User: The target is a ribonuclease H protein of the At1g65750 family from Cajanus cajan, possibly just one domain of it.

Target sequence: MISATTYGLNQQSQVGEVNYSSRLNWMKPPEGILKLNCDGALSRENMASCGGVIQDSDGRFVVAFTGKLGMCSILKSELWAILHGLRILVNRNLGRQVIIESDSFTAVRLVNKGCFGSHPYFDLVQEIRELSNQFSLFSFYHILREVNLVAAILAKRRMVLEEDFFVYESPPSFIYHLLLAYNSAFLSIY

The starting design is a 65-residue minibinder: MTKEERREALRLVAEILRTEDPERRKELSDELFRRMDIDSENLDERKRMIAVKLLGKLLEAMEKQ

Predicted structure:
């Protein structure tokens, strides 16, 4: 029915609306909507961590976070990244209209469709879904890893903190140029 | 960053993109990331090359300013 295309790689079409998950460029959220990009990570010792960044409709940095999660699966770390990001939005009263992006297809599906009570992450998924009810707009999409690099860097960032969880109130230098790169209209990855 | 720093970074991007040896490519991209203050310690090869291309486009855009 609907296909994804990019300039210079495929035929051009009504991209974006239907094949959101196959887009090759990061897009600013619509006016009045915040965008949360999130990711999880595992170390070589199977210690999990997560991270995320929130940007507004002008692509401006709002807040970022990183967290250590101990021993858990990569999928659980992806879900924790989402929950932490939503909690920040609510607890800091930053906005009630959010688009969330993750490169974990499974996490996106679990949150959007729910899961049975026997699923090992049922409680975490339910907490996310219940928190989503505090939002007047809540949309959650799968995206390519290529457009989620900032979240990936944050998820693996562990060296700067004694604490297991940290919130960046201004853009840290180690993601600044990538944030700028993603905000440019011509910086799509073909 | 100064005009000269930007031009040097752009030359480095070009060198990275034409380098086929993985170890040399990592050395060059590490230098680019150091110049641009990017935390690359845990980026795999695919993510590193995506970052290099993104930064190249950013640097070209900054030349127009």
């Amino acid at each position: 029915m609907i296909s994804a295309t990019t300039y210079g790689l495929n035929q051009q079409s009504q991209v974006g609306e239907v094949n959101y998950s196959s887009r090759l460029n990061w897009m600013k959220p619509p006016e009045g909507i915040l965008k949360l990009n999130c990711d999880g990570a595992l170390s070589r010792e199977n210690m999990a961590s997560c991270g995320g960044v929130i940007q507004d409709s002008d692509g401006r940095f709002v807040v970022a976070f990183t967290g250590k999660l101990g021993m858990c699966s990569i999928l659980k770390s992806e879900l924790w990244a989402i929950l932490h990001g939503l909690r920040i939005l609510v607890n800091r009263n930053l906005g009630r209209q959010v688009i969330i992006e993750s490169d974990s297809f499974t996490a996106v599906r679990l949150v959007n469709k729910g899961c049975f009570g026997s699923h090992p992450y049922f409680d975490l998924v339910q907490e996310i879904r219940e928190l989503s009810n505090q939002f007047s707009l809540f949309s959650f999409y799968h995206i390519l890893r290529e457009v989620n690099l900032v979240a990936a860097i944050l998820a693996k960032r562990r060296m700067v903190l004694e604490e297991d969880f940290f919130v960046y109130e201004s853009p840290p230098s180690f993601i600044y140029h990538l944030l700028l790169a993603y905000n440019s209209a011509f910086l799509s990855i073909y | 960053m100064t005009k000269e720093e930007r031009r040097e970074a752009l030359r480095l991007v070009a060198e990275i993109l034409r380098t086929e040896d993985p170890e040399r490519r990592k050395e060059l991209s590490d230098e680019l990331f150091r110049r641009m203050d990017i935390d690359s310690e845990n980026l795999d090869e695919r993510k590193r090359m995506i970052a290099v291309k993104l930064l190249g486009k950013l640097l070209e855009a900054m030349e127009k300013q």

Where does it sit?

Model: It lies against two helical stretches of the target, around R145 to R157 and H177 to Y182, and the loop residues S173 and F174. The structures and outcomes here all come from computation, with nothing measured. Each variant is compared with the template, meaning the best design so far.

User: Binder I50, in helix 3, rests against target E146 and L149. If I50T were the only difference, would binding remain the same?

Model: No, it is predicted to increase, so this becomes the template. T50 keeps both contacts, and binder D44 gains a salt bridge to target R145. A smaller, more polar branched side chain may sit more comfortably beside charged E146.

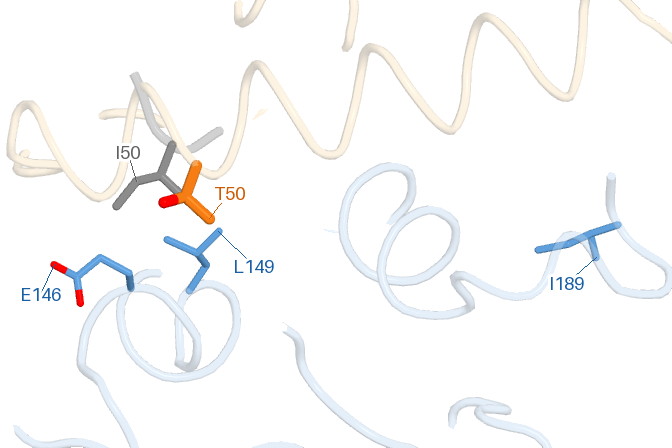
I50T beside target E146 and L149, with the old side chain gray, the new one orange and target residues blue. These views use one predicted model apiece and draw its polar contacts as dashes; a bond that most other predictions lack is treated as absent in the text.

User: Binder loop residue N42 touches target K156. Is the N42T variant a weaker or stronger partner?

Model: Weaker, the predictions suggest, so N42 stays. Threonine still touches K156, leaving the drop unexplained by the contacts.

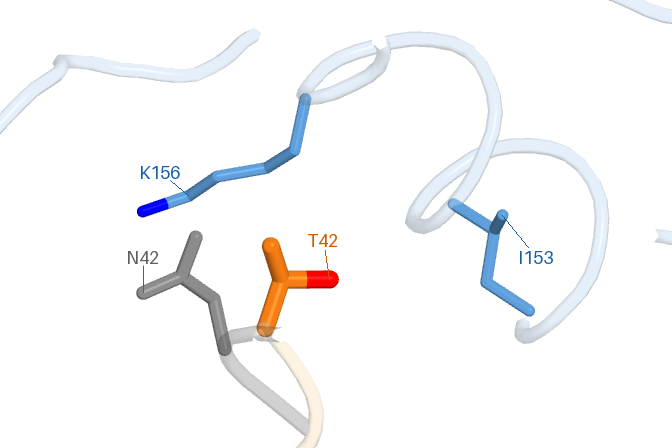
N42T near target I153 and K156.

User: Binder D44, in the same loop, pairs with target R145. Should D44P be avoided?

Model: Yes, predicted binding drops sharply, and no reliable complex emerges. Losing the negative charge opposite R145 is a likely cause, and proline also constrains the backbone.

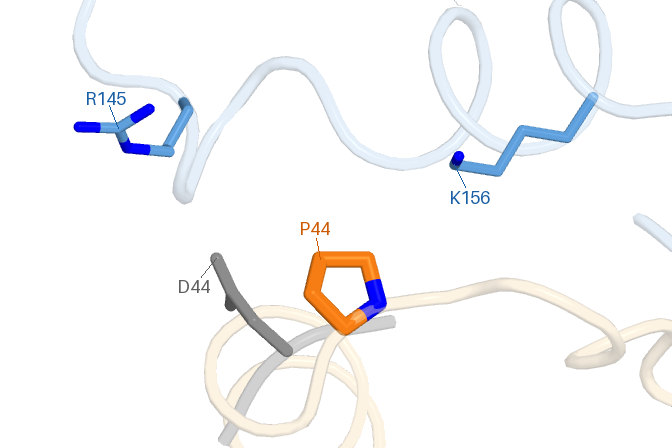
D44P near target R145 and K156.

User: Binder D39 forms a salt bridge with target R157 and touches I153 and F174, while binder L58 lies against H177, L180 and A181. With D39E and L58I together, would binding remain the same?

Model: No, it is expected to fall steeply, with the binder's placement uncertain. Glutamate lengthens the acid and isoleucine moves the branch toward the backbone. Either could spoil a close fit, but their effects can't be separated.

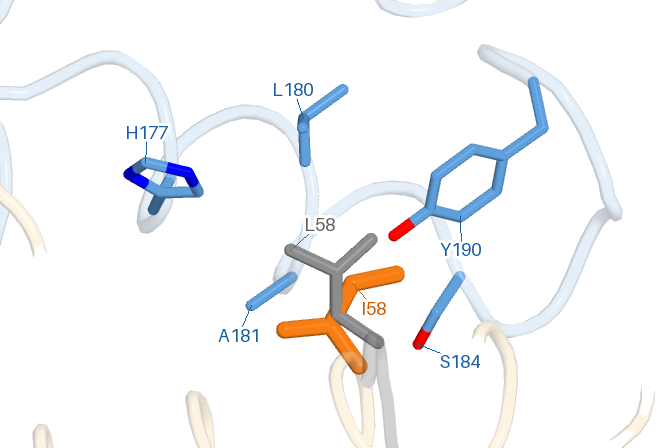
L58I among target H177, L180, A181 and S184.

User: Binder N42 touches target K156, and binder L54 in helix 3 touches Y182. Does combining N42T with L54I make a weaker or stronger partner?

Model: Much weaker, as modelled. T42 still meets K156, and I54 touches A181 as well as Y182. N42T already does harm alone, so this pair leaves the role of L54I open.

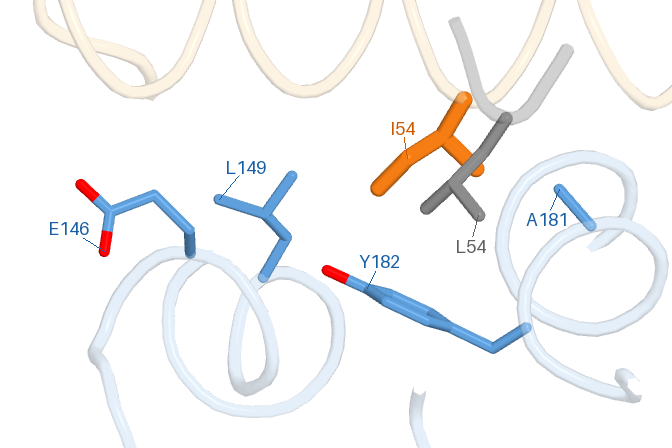
L54I near target L149, A181 and Y182.

User: Then take L54I alone, at that same contact with Y182. Should it be avoided?

Model: Yes, computed binding drops heavily, and the template keeps L54. Isoleucine still reaches Y182, so the contacts don't explain it. Branching next to the backbone may suit this helical position less well than leucine's shape.

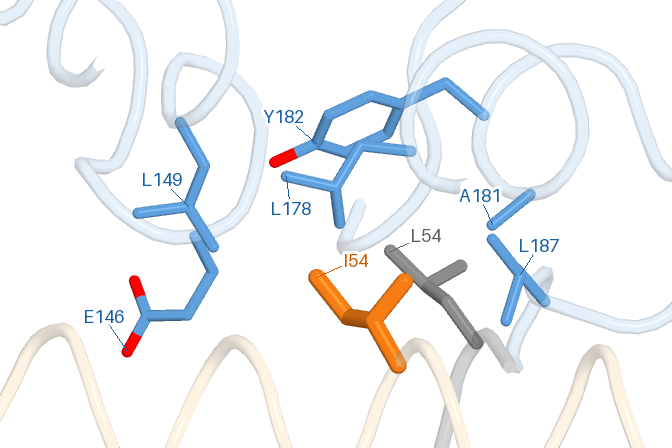
L54I among target L178, A181 and Y182.

User: If L54Y put a ring against target Y182 instead, would binding remain the same?

Model: No, it is predicted to decrease, though less than with isoleucine. Y54 touches L149, A181 and Y182 and hydrogen-bonds to the backbone of target W26. Extra contacts don't ensure a better design, and both replacements suggest that leucine's fit matters here.

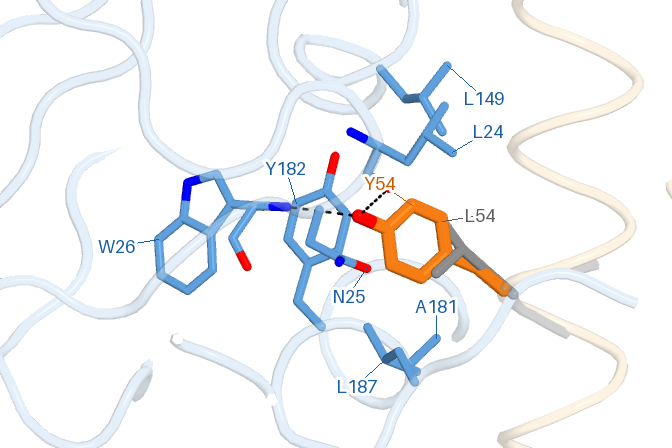
L54Y near target W26, L149, A181 and Y182.

User: Binder K47, in helix 3, lies against target L149 and the similarly charged R145. Is the K47L variant weaker or stronger?

Model: Stronger, by prediction, and it becomes the template. Leucine keeps both contacts, probably helping by removing repulsion and offering L149 a nonpolar partner. Binder L43 gains contacts with L149 and K156, while N42 loses K156 and T50 loses L149.

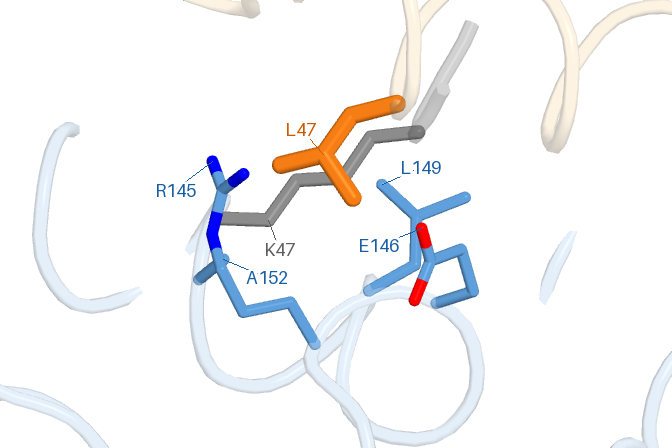
L47 replacing K47 beside target R145, E146 and L149.

User: Binder E20 has no lasting target contact, while loop residue D37 hydrogen-bonds to target S173. Should the pair E20K and D37P be avoided?

Model: No, it boosts predicted binding, and both are carried forward. K20 makes no lasting contact either, and P37 only grazes S173, F174, I175 and H177. Binder N42 regains K156, but M36 loses its backbone hydrogen bond to H177 and L55 loses L178. Proline might steady the loop, or the charge changes might help; neither substitution can be credited alone.

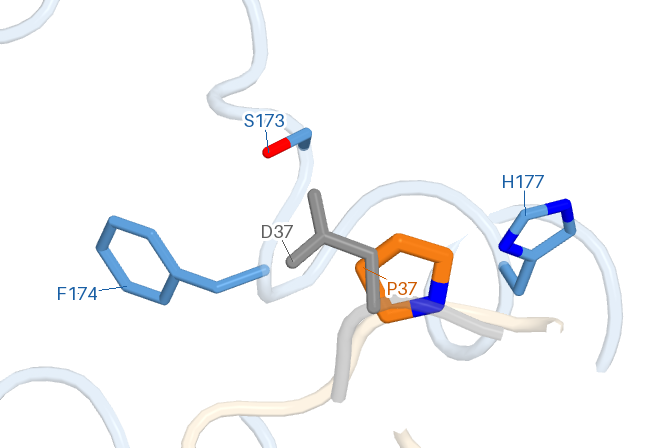
D37P near target S173, F174 and H177.

User: Binder I38 rests on target L178, and binder L55 on H177. With I38A and L55Y, would binding remain the same?

Model: No, the models show a large decrease and no dependable binding position. Alanine could leave a gap over L178, or tyrosine could crowd H177, but the pair doesn't tell us which.

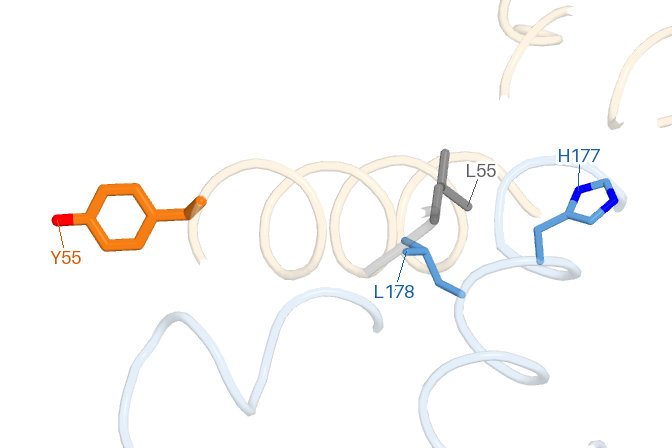
L55Y, laid onto the template's pose, beside target H177 and L178.

User: Binder K53 is in helix 3 but has no consistent target contact. Is K53R a weaker or stronger partner?

Model: Apparently neither, in the predictions, so K53 stays. Arginine keeps the charge and likewise finds no regular partner.

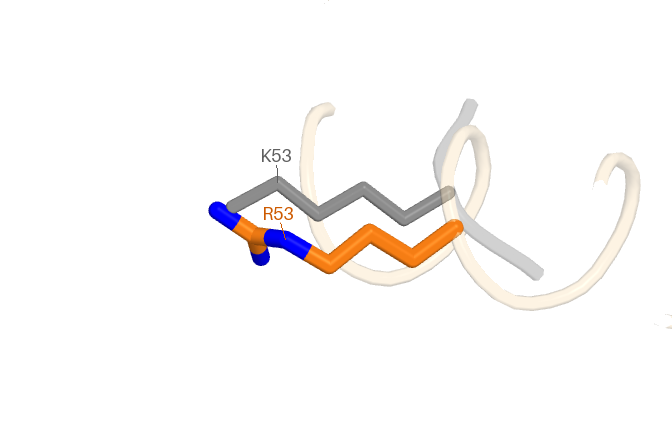
K53R, with no target residue close enough to draw.

User: Back at binder I38, against target L178, should I38V be avoided?

Model: No, it improves computed binding and joins the template. V38 keeps the L178 contact, binder L55 regains it, and binder D39 adds a backbone-to-backbone hydrogen bond with target F174. Trimming one carbon may let the loop settle closer while preserving nonpolar packing.

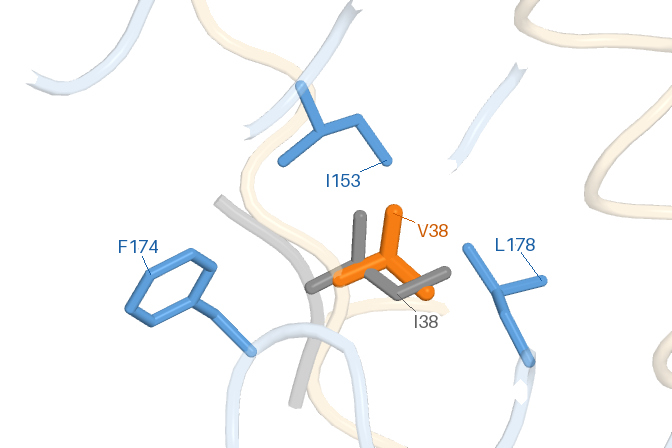
I38V among target I153, F174 and L178.

User: Binder D44 still forms its salt bridge with target R145. With D44Q alone, would binding remain the same?

Model: No, it is expected to decrease greatly, with no convincing complex. Glutamine is polar and flexible but uncharged. Since it fares badly just as proline does, the lost charge is the likely common cause.

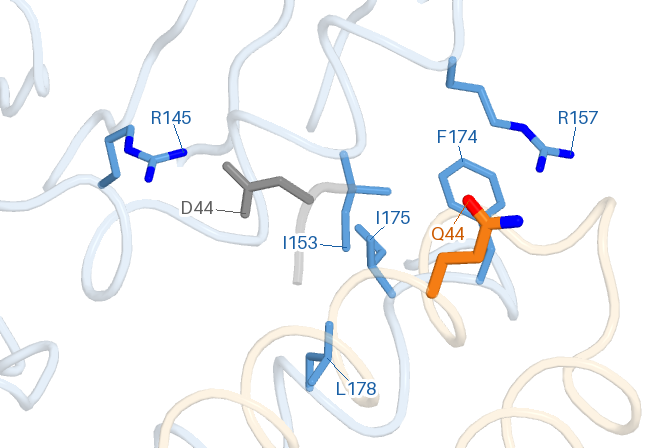
D44Q, laid onto the template's pose, with target R145, I153 and R157 among the residues drawn.

User: Binder P22, in helix 2, makes no stable target contact. Is the P22E variant weaker or stronger?

Model: Neither, as far as the predictions show, and it isn't kept. E22 also stays clear of the target. Binder N42 gains a hydrogen bond to the backbone of K156, without evident benefit.

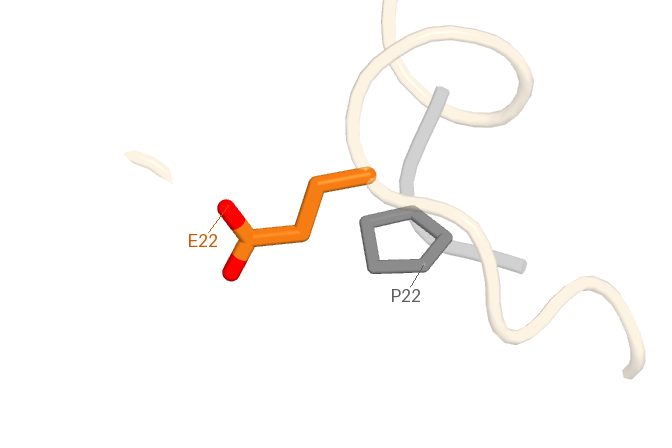
P22E, with no target residue near enough to show.

User: Binder A61, late in helix 3, just brushes target S184 and S188. Should A61V be avoided?

Model: Not necessarily; it is predicted to be neutral, and A61 stays. Valine reaches target F186, but this contact at the edge of the site seems to add little.

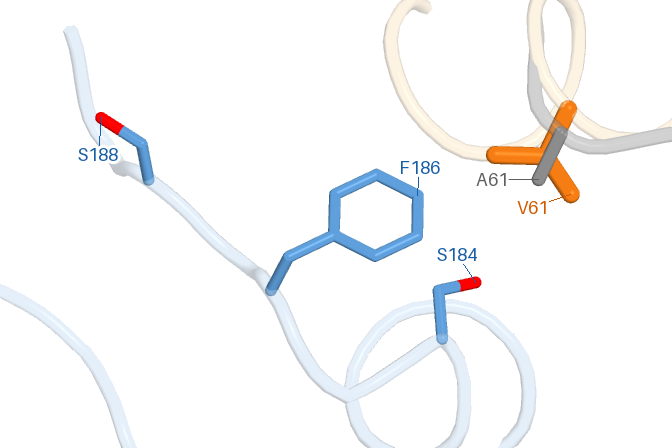
A61V near target S184, F186 and S188.

User: Binder N42 touches target K156, and binder K57 only skims N25 and S188. With N42D and K57L, would binding remain the same?

Model: No, modelled binding falls sharply and the placement becomes unreliable. An acid beside K156 sounds attractive, but it adds negative charge to an already acidic loop, while K57L removes a positive charge. Either or both may be responsible.

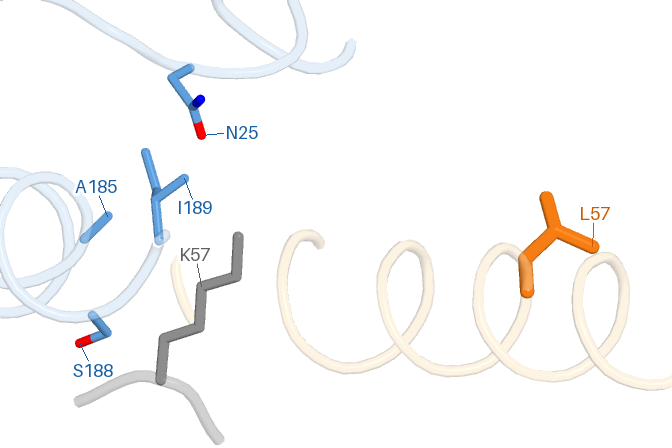
K57L, laid onto the template's pose, near target N25, S188 and I189.

User: Binder T50 lies against target E146. Is the T50A variant weaker or stronger?

Model: Far weaker, by prediction, with no trustworthy complex. Alanine lacks both branch and hydroxyl. With isoleucine workable and threonine better, this position seems to need some bulk, ideally with polarity.

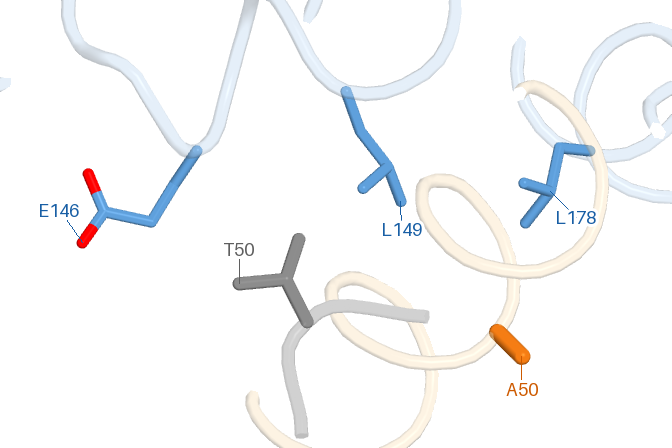
T50A, laid onto the template's pose, near target E146, L149 and L178.

User: Which design is best overall?

Model: The template carrying E20K, D37P, I38V, K47L and I50T. It is predicted to bind far better than the start, with a confidently modelled interface.

Its sequence: MTKEERREALRLVAEILRTKDPERRKELSDELFRRMPVDSENLDERLRMTAVKLLGKLLEAMEKQ

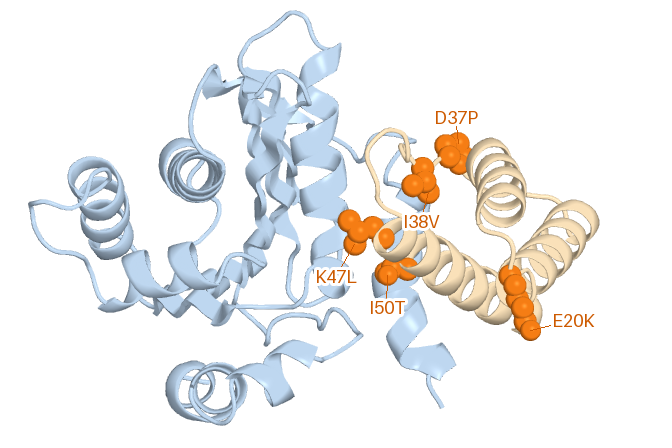
The final complex, with the target pale blue, the binder pale orange and the side chains that differ from the start as orange spheres.

User: What does this target want from a binder?

Model: The predictions favor a nonpolar core bordered by charge pairs. In binder helix 3, L47 covers target R145 and L149, and T50 meets E146. L54, L55 and L58 spread across H177, L178, L180, A181 and Y182. From the binder's loop, L43 covers L149, I153 and K156, a compact valine at 38 fits L178, and asparagine at 42 is preferred to threonine beside K156.

Among the charge pairs, binder D44 with target R145 has the clearest support. Binder D39 pairs with R157 and R46 with E146, though neither is varied alone. P37 and K20 are favored only as a pair, and the substitutions tried at 22, 53 and 61 matter little.

The predictions argue against lysine at 47, removing the acid at 44, alanine at 50, and isoleucine or tyrosine at 54. They also disfavor D39E with L58I, I38A with L55Y, and N42D with K57L, without showing which member of each pair does the harm.